The binder covered a surface of acireductone dioxygenase from Saccharopolyspora erythraea that runs from an arginine-bearing loop, along a helix, to strands and loops carrying charged and aromatic side chains.

Target sequence: MSLLTVWPDTDAGTVELRTEDPQEITDVLKQFGVSFSRWELRELPERPSSEEVLEAYRAEVDEVIEREGYIKVDAAVMAPSQDPQWPAQAKAAREKFLSEHTHDDDEDRFFARGAGVFYLHIGDRVYAMLCEAGDLLSVPANTTHWFDMGTEPDFVAIRFFHDDDGWVGAFLNTDTAEKFPTFDELMASR

Starting binder, an 84-residue minibinder: MASEREKVRAMFERLRDEVEEYLRRKSDRQAREYEEEFEDQINNLLGLIYAFYMYAKNEEDAKFFQSMADEIDEFRERIRRRRR

Co-folded model of the target and the binder:
């Protein structure tokens, strides 16, 4: 199940909310313009390319493009492998996403396989939204956040962009992400 | 430390060299046994490029990462055609 966990931004030892109830998740997040919804899962090859992922979800992708005005869509696919370079790739990708930042563009992300955690730093709270396969999360522009896909990334995700001047991220150079439970810790506690 | 562009270029060149050497040396049967691993390696490199592109510091870096992704996709297609 998808999971929302909330802490004070100064005290990751105090859980103020933990819920797997989709309606409660939706109600809490919509206060900040963040939307949460689900798609039906489609069949994919075990090792799909980005093009194969997008084609499997063509109807849903086209609807989001039309409704939201997005003009660029891609899919990321990562999985553990025997490649000696894989540990370094996984670490580098994770480190890039773990930095607290904002975007000038809305951020829509759908998980076709696997899971990931969006951490939203809003006001004096951190909201960790653990998304799983079937989840679509939309985060409005200028929301401070980071993302953790774990130390062994294993997911398929579709991303949407407006491809305007607001797509470049702005890193805040904080250590906030280091103070909260990781993807691996949250998954282990479920 | 090596720039993100340099890291991606080196990783792709190493992957390409390893895949092409493997395919030159292996029988069709052995090559089929490792096809899934090559697809994983290509996807994981594209996943890393995805991370670097998404958070590119400037337009020049973003264009570089997009160009690398296109080149790697073309390489995937060449490898897929060879096994037919």
């Amino acid at each position: 199940m998808s999971l929302l966990t909330v802490w004070p931004d100064t005290d990751a030892g105090t859980v103020e909310l933990r819920t797997e109830d989709p309606q409660e998740i939706t109600d809490v997040l919509k206060q900040f313009g963040v939307s949460f919804s689900r798609w039906e899962l489609r069949e994919l090859p075990e090792r799909p390319s980005s093009e194969e992922v997008l084609e499997a979800y063509r109807a849903e992708v086209d609807e989001v493009i039309e409704r939201e005005g997005y003009i660029k869509v891609d899919a990321a696919v990562m999985a553990p492998s025997q490649d000696p370079q894989w540990p370094a790739q996984a670490k580098a990708a994770r480190e890039k996403f773990l930095s607290e930042h904002t975007h000038d563009d809305d951020e829509d992300r759908f998980f076709a396989r696997g899971a990931g955690v969006f951490y939203l730093h809003i006001g004096d709270r951190v909201y960790a939204m653990l998304c799983e396969a079937g989840d679509l999360l939309s985060v409005p522009a200028n929301t401070t956040h980071w993302f953790d896909m774990g130390t062994e990334p294993d997911f398929v995700a579709i991303r949407f962009f407006h491809d305007d001047d607001g797509w470049v991220g702005a890193f805040l150079n904080t250590d906030t992400a280091e103070k909260f439970p990781t993807f691996d810790e949250l998954m282990a506690s479920r | 430390m090596a720039s993100e562009r340099e890291k991606v270029r080196a990783m792709f060149e190493r992957l390409r060299d390893e895949v092409e050497e493997y395919l030159r040396r292996k029988s069709d049967r052995q090559a089929r046994e490792y096809e899934e691993e090559f697809e994983d390696q290509i996807n994981n490199l594209l996943g890393l490029i995805y991370a670097f592109y998404m958070y590119a510091k400037n337009e020049e870096d973003a264009k570089f990462f997009q160009s690398m992704a296109d080149e790697i996709d073309e390489f995937r297609e060449r490898i897929r055609r060879r096994r037919r």

The binder's second helix made most of the contacts. All structures and all effects on affinity described here were computed, not measured. Each variant was made from the best design so far and compared with it.

## Variant 1: N44F + Y55S

Binder N44 hydrogen-bonded to the backbone of target A79 and lay against W86. Binder Y55 contacted target K96, F97 and F171 and hydrogen-bonded to H101. Predicted affinity decreased sharply, and the binder could not be placed reliably. Phenylalanine cannot make the side-chain hydrogen bond and serine covers far less surface, so either may have contributed.

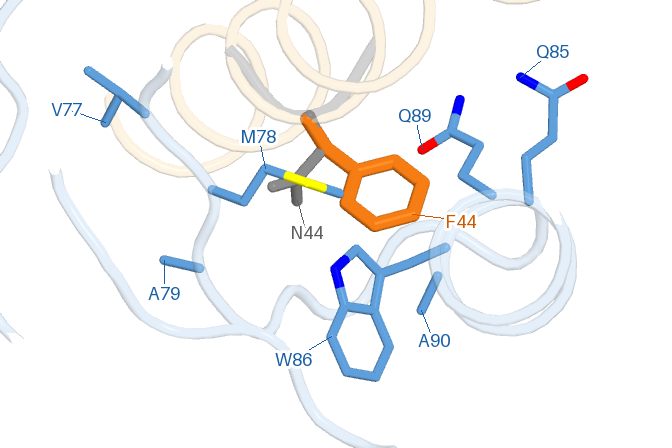
N44F overlaid on the earlier pose near target A79 and W86, with the old side chain gray, the new one orange and target residues blue. Throughout, dashed lines are the polar contacts of just the one model drawn; the description keeps to bonds found in a majority of the models.

## Variant 2: L48H + Y50L

Binder L48 rested on target Q89, A92 and A93. Binder Y50 touched target D74, A76 and F97 and hydrogen-bonded to R109 and R159. The predicted effect was strongly negative, with no dependable binding mode. Polar histidine may suit the alanine patch poorly, and leucine lacks the hydroxyl that met the arginines.

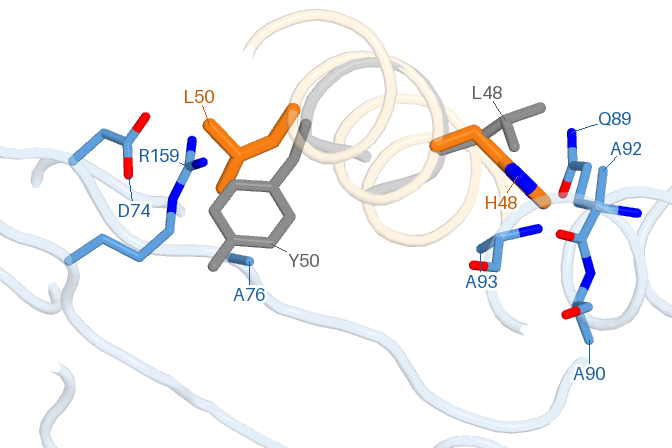
L48H + Y50L overlaid on the earlier pose near target A92, A93, D74 and R159.

## Variant 3: E36P + D40E

Binder E36 and D40 both formed salt bridges with target R47, and E36 also made a backbone hydrogen bond to it. Predicted affinity was much lower, and the placement was uncertain. Proline may distort the helix, while the longer glutamate could misplace the charge at 40.

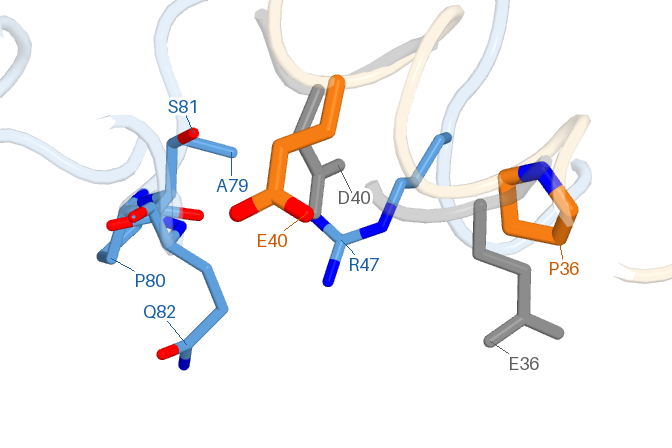
E36P + D40E near target R47 and S81.

## Variant 4: N44Q + A62K

Binder N44 engaged target A79 and W86, and binder A62 touched target W167. Predicted affinity decreased greatly, leaving no trustworthy model of the complex. Glutamine keeps the amide but may overshoot the backbone partner, and lysine could crowd the tryptophan.

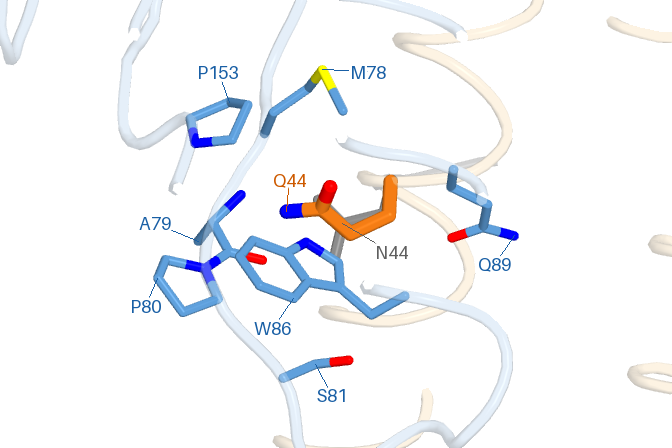
N44Q overlaid on the earlier pose near target A79 and W86.

## Variant 5: E4K + D40R

These edits reversed the charges of binder E4, paired with target K96, and binder D40, paired with target R47. The predicted effect was large and negative, and no reliable pose emerged. Repulsion is a plausible cause, though this variant could not show at which site it mattered.

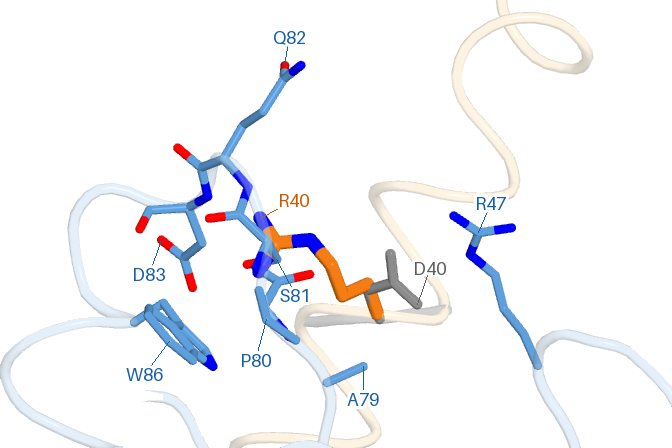
D40R overlaid on the earlier pose near target R47.

## Variant 6: D40E + N43Y

Binder D40 paired with target R47, while binder N43 hydrogen-bonded to the backbone of target P48 and touched V77. Predicted affinity was far lower, and the binding mode was unresolved. Both replacements are larger and may not fit so close to the target's loop.

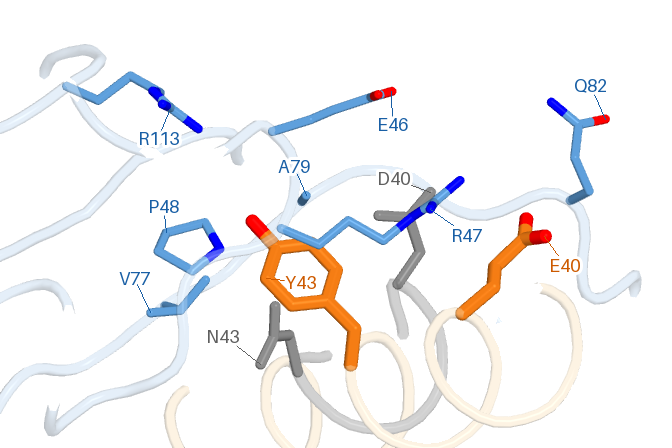
D40E + N43Y near target R47, P48 and V77.

## Variant 7: N44L + L48V

Binder N44 bonded to the backbone of target A79, and binder L48 covered target Q89, A92 and A93. Predicted affinity decreased steeply, with no credible placement. Leucine is about the size of asparagine but lacks its amide, and valine may be too short to reach the target's helix.

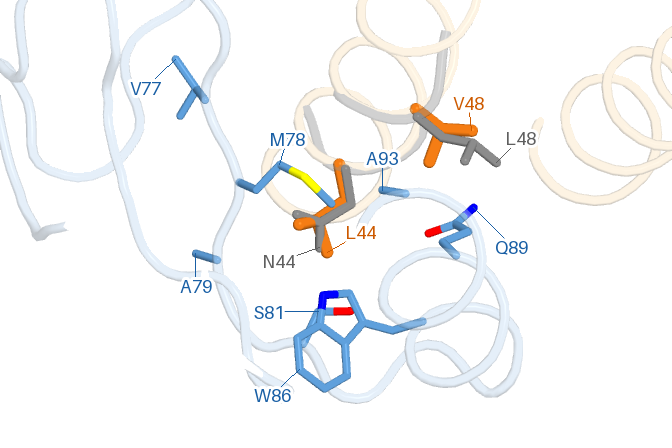
N44L + L48V overlaid on the earlier pose near target A79, W86 and A93.

## Variant 8: Y50L + M54E

Binder Y50 hydrogen-bonded to target R109 and R159 and touched D74, A76 and F97. Binder M54 lay against target F97 and R159. Predicted affinity increased greatly, and this became the best design so far.

L50 kept contact with target D74 and A76, while E54 formed salt bridges with both arginines, although it sat close to the like charge of target E107. The glutamate probably took over the tyrosine's polar role. Y50L had also been in variant 2, so its value apparently depended on the accompanying edit.

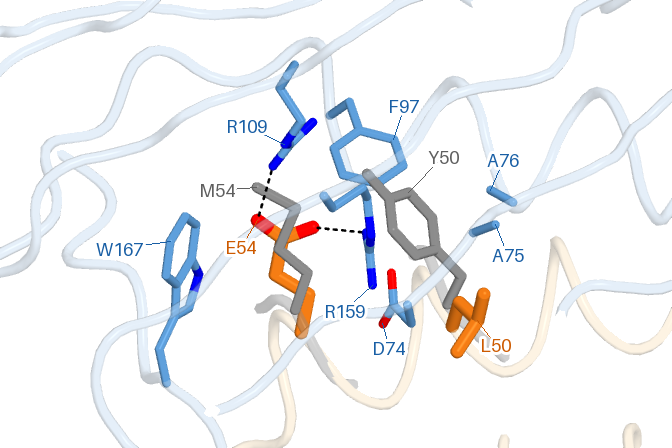
Y50L + M54E near target D74, A76, R109 and R159.

## Variant 9: Q41N + A51E

Binder Q41 touched target D83, and binder A51 nestled against target A93, K96 and F97. The predicted effect was strongly negative, and the complex could not be modelled reliably. A large, charged side chain may not fit the alanine's space, though shortening residue 41 could also have mattered.

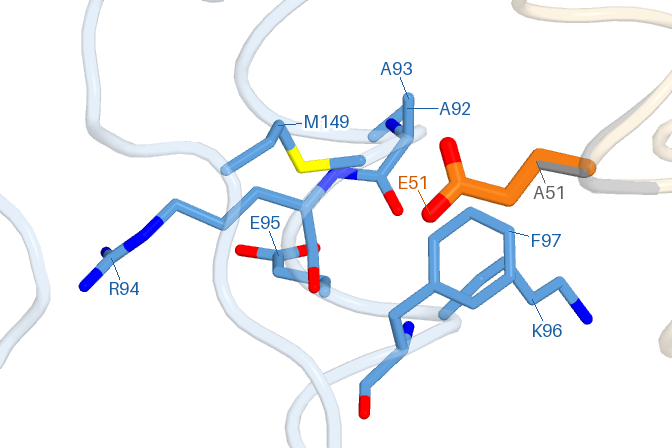
A51E overlaid on the earlier pose near target A93, K96 and F97.

## Variant 10: M11N + Y55M

Binder M11 lay on target Q85 and Q89. Binder Y55 contacted target K96, F97, G169 and F171 and hydrogen-bonded to H101. Predicted affinity was essentially unchanged, and the edits were not kept. N11 only grazed the glutamines. M55 retained most of the packing without the hydrogen bond, and binder L50 gained a backbone hydrogen bond to target R159. Nonpolar bulk at 55 seemed to matter more than the hydroxyl.

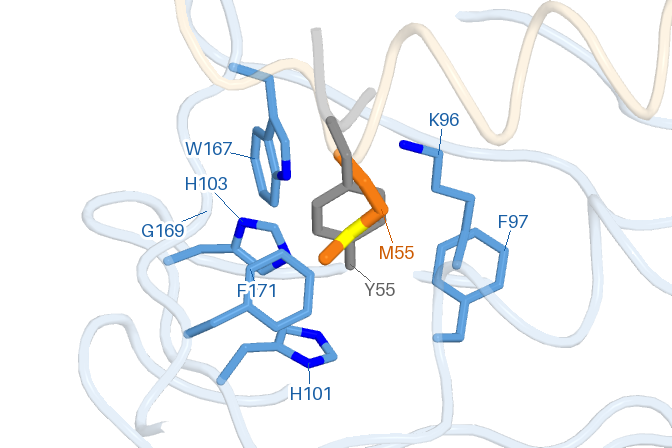
Y55M near target K96, F97, H101 and F171.

## Variant 11: L50I + A51E

Binder L50 touched target D74 and A76, and binder A51 faced target A93, K96 and F97. Predicted affinity was much lower, with the pose in doubt. This second loss with A51E cast suspicion on the glutamate, but isoleucine's branching near the backbone might also fit poorly.

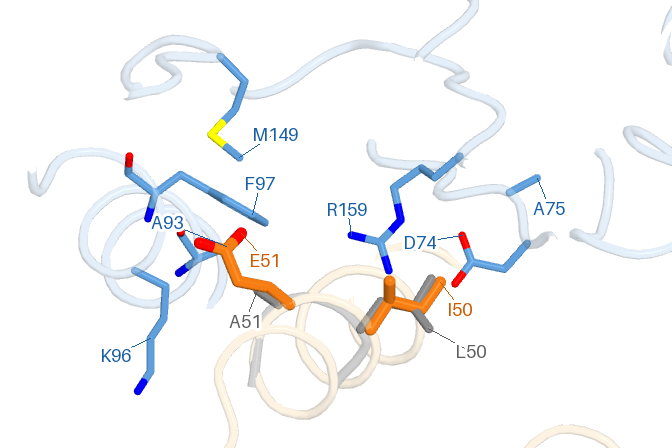
L50I + A51E overlaid on the earlier pose near target D74, A93 and F97.

## Variant 12: E4K + Y55F

Binder E4 formed a salt bridge with target K96, and binder Y55 hydrogen-bonded to target H101 amid its packing contacts. The predicted effect was about neutral, so the best design so far stood. K4 now sat near the like charge of K96, and F55 kept the packing but lost the hydrogen bond. Neither polar interaction appeared essential, which made D40R the likelier cause of the loss in variant 5.

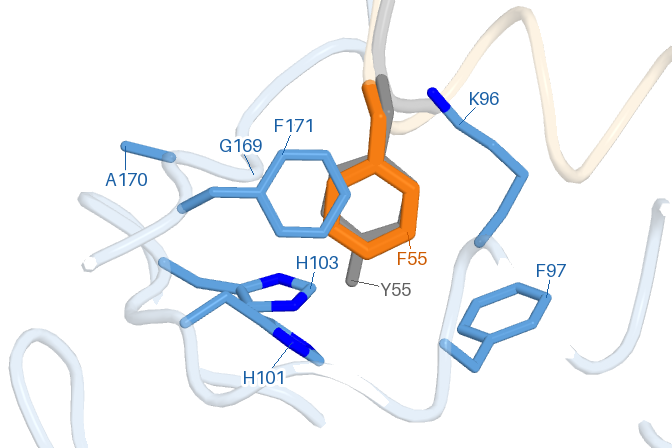
Y55F near target K96, F97, H101 and F171.

## Variant 13: E54Q + D61E

Binder E54 bridged target R109 and R159 but lay close to target E107. Binder D61 had no persistent target contact. Predicted affinity was clearly higher, and both edits were carried forward.

Q54 hydrogen-bonded to target E107 and R159 and touched H103 and F161, and binder L50 gained a backbone hydrogen bond to R159. An amide can both donate and accept hydrogen bonds, so it probably suits this mixed-charge site better than a carboxylate. E61 still made no lasting contact, making E54Q the likelier source of the gain, though it was not tested alone.

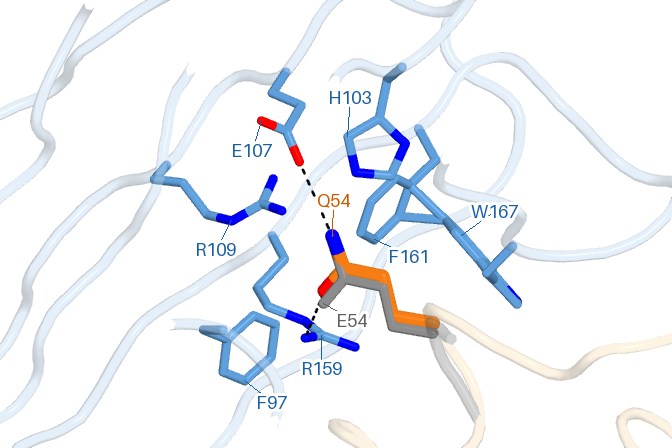
E54Q near target H103, E107, R159 and F161.

## Variant 14: K57R + A62H

Neither binder K57, in a loop, nor binder A62, in the third helix, had a stable target contact in the best design so far. Predicted affinity decreased sharply, and no reliable placement was found. The contacts did not explain this result.

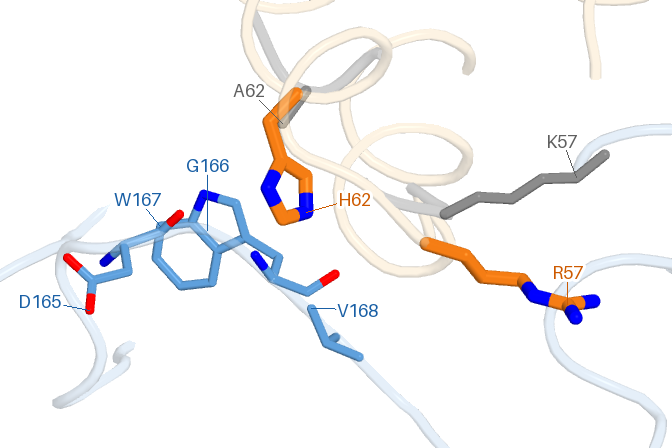
K57R + A62H overlaid on the earlier pose near target G166 and W167.

## Variant 15: G47N + A51M

Binder G47 lightly brushed target M78, and binder A51 sat against target A93, K96 and F97. The predicted effect was strongly negative.

N47 only skimmed target V77 and M78, and M51 touched M78 and F97 but lost A93 and K96. Binder M11, F52 and Y55 gained contacts with target A88, A92 and E107, respectively, while binder E36 and E39 lost contacts with target R47. The added bulk may have shifted the helix and loosened its hold on that arginine.

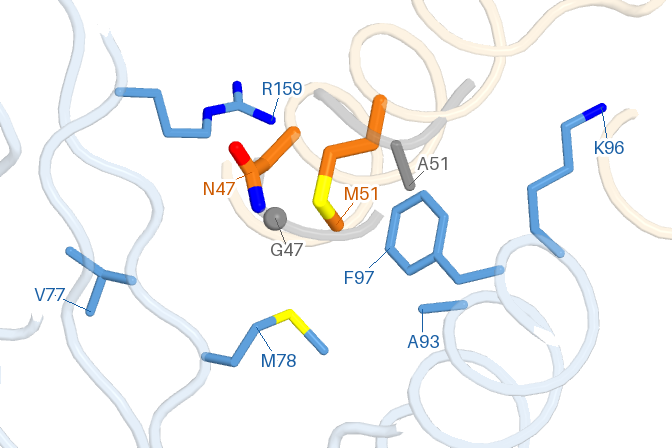
G47N + A51M near target V77, M78 and F97.

## Variant 16: Y55G + A62H

Binder Y55 now contacted target K96, F97 and F171 and hydrogen-bonded to H101 and H103. Binder A62 had no regular partner. Predicted affinity was far lower, without a dependable pose. Glycine removes the bulk that methionine and phenylalanine preserved, but A62H was also in variant 14 and could have been responsible.

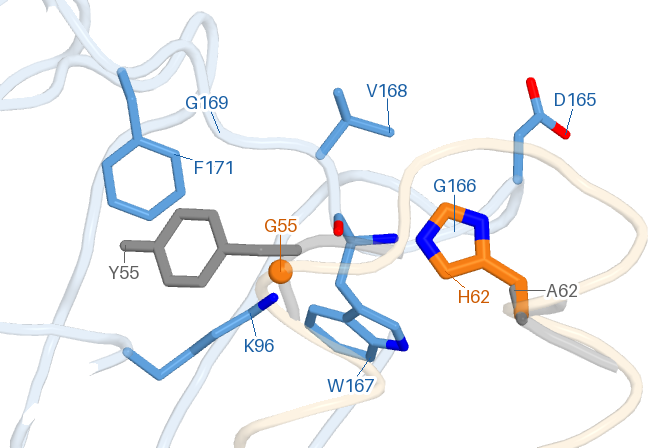
Y55G + A62H overlaid on the earlier pose near target K96, W167 and F171.

## Variant 17: D40E + N58S

Binder D40 held its salt bridge to target R47, while binder N58, in a loop, made no sustained contact. Predicted affinity decreased greatly, and the binder's position was uncertain. All three variants containing D40E had fared badly, suggesting that length matters here as well as charge, although each carried another edit.

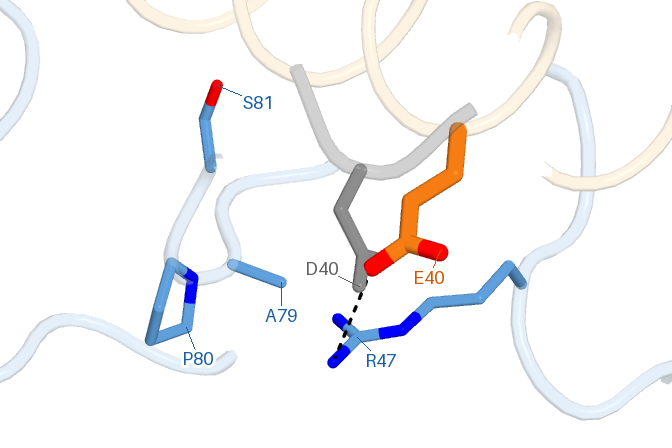
D40E near target R47 and A79.

## Variant 18: L45Q + L48N

Binder L45 made marginal contact with target Q89, and binder L48 lay across target Q89, A92 and A93. The predicted effect was large and negative, with no reliable model of the complex. Replacing both leucines with amides probably weakened nonpolar packing, against the target or within the binder.

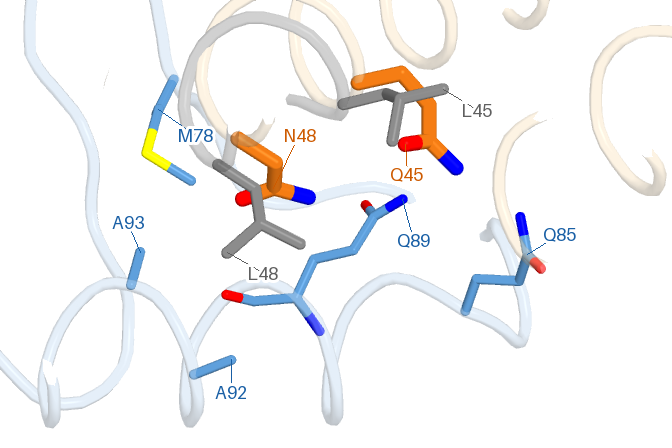
L45Q + L48N overlaid on the earlier pose near target Q89, A92 and A93.

## The resulting design

The best design overall was variant 13, which differed from the start by Y50L + M54Q + D61E. Its predicted affinity was much higher than that of the start, and its interface was modelled with confidence.

Final sequence: MASEREKVRAMFERLRDEVEEYLRRKSDRQAREYEEEFEDQINNLLGLILAFYQYAKNEEEAKFFQSMADEIDEFRERIRRRRR

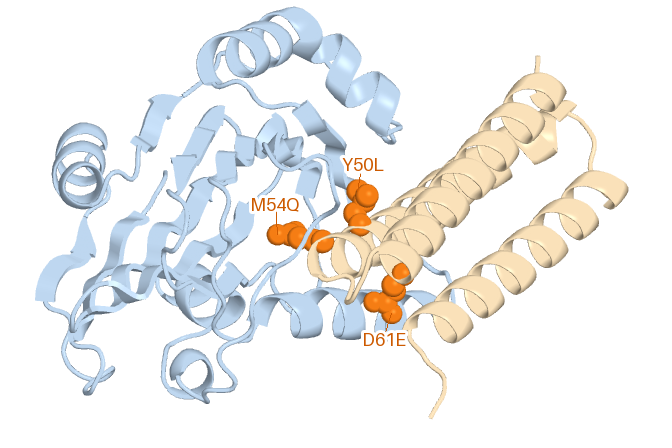
The final complex, with the target pale blue, the binder pale orange and the side chains that differ from the start as orange spheres.

## What the predictions favor

The binder's second helix carried the interface. Because edits came in pairs, the preferences at single positions are inferences.

The gains in predicted affinity centered on the target's charged cluster of E107, R109 and R159. The predictions favor leucine at binder 50 together with a polar side chain at 54, where glutamine, able to bond to both acid and base, appeared better than glutamate.

Along the target's helix, they favor leucine at binder 48 and small residues at 47 and 51. Binder 55 appears to need a large, mostly nonpolar side chain against target K96, F97, H101 and F171, with tyrosine, phenylalanine and methionine all serving. At the other end, they favor short polar residues: binder D40 for target R47, supported by binder E36, and binder N43 and N44 for the backbone of target P48 and A79.

Binder positions 4 and 11 seemed tolerant. The predictions argue against lengthening or reversing the charge of binder D40, replacing N44 or L48, enlarging A51 or A62, and shrinking Y55 to serine or glycine.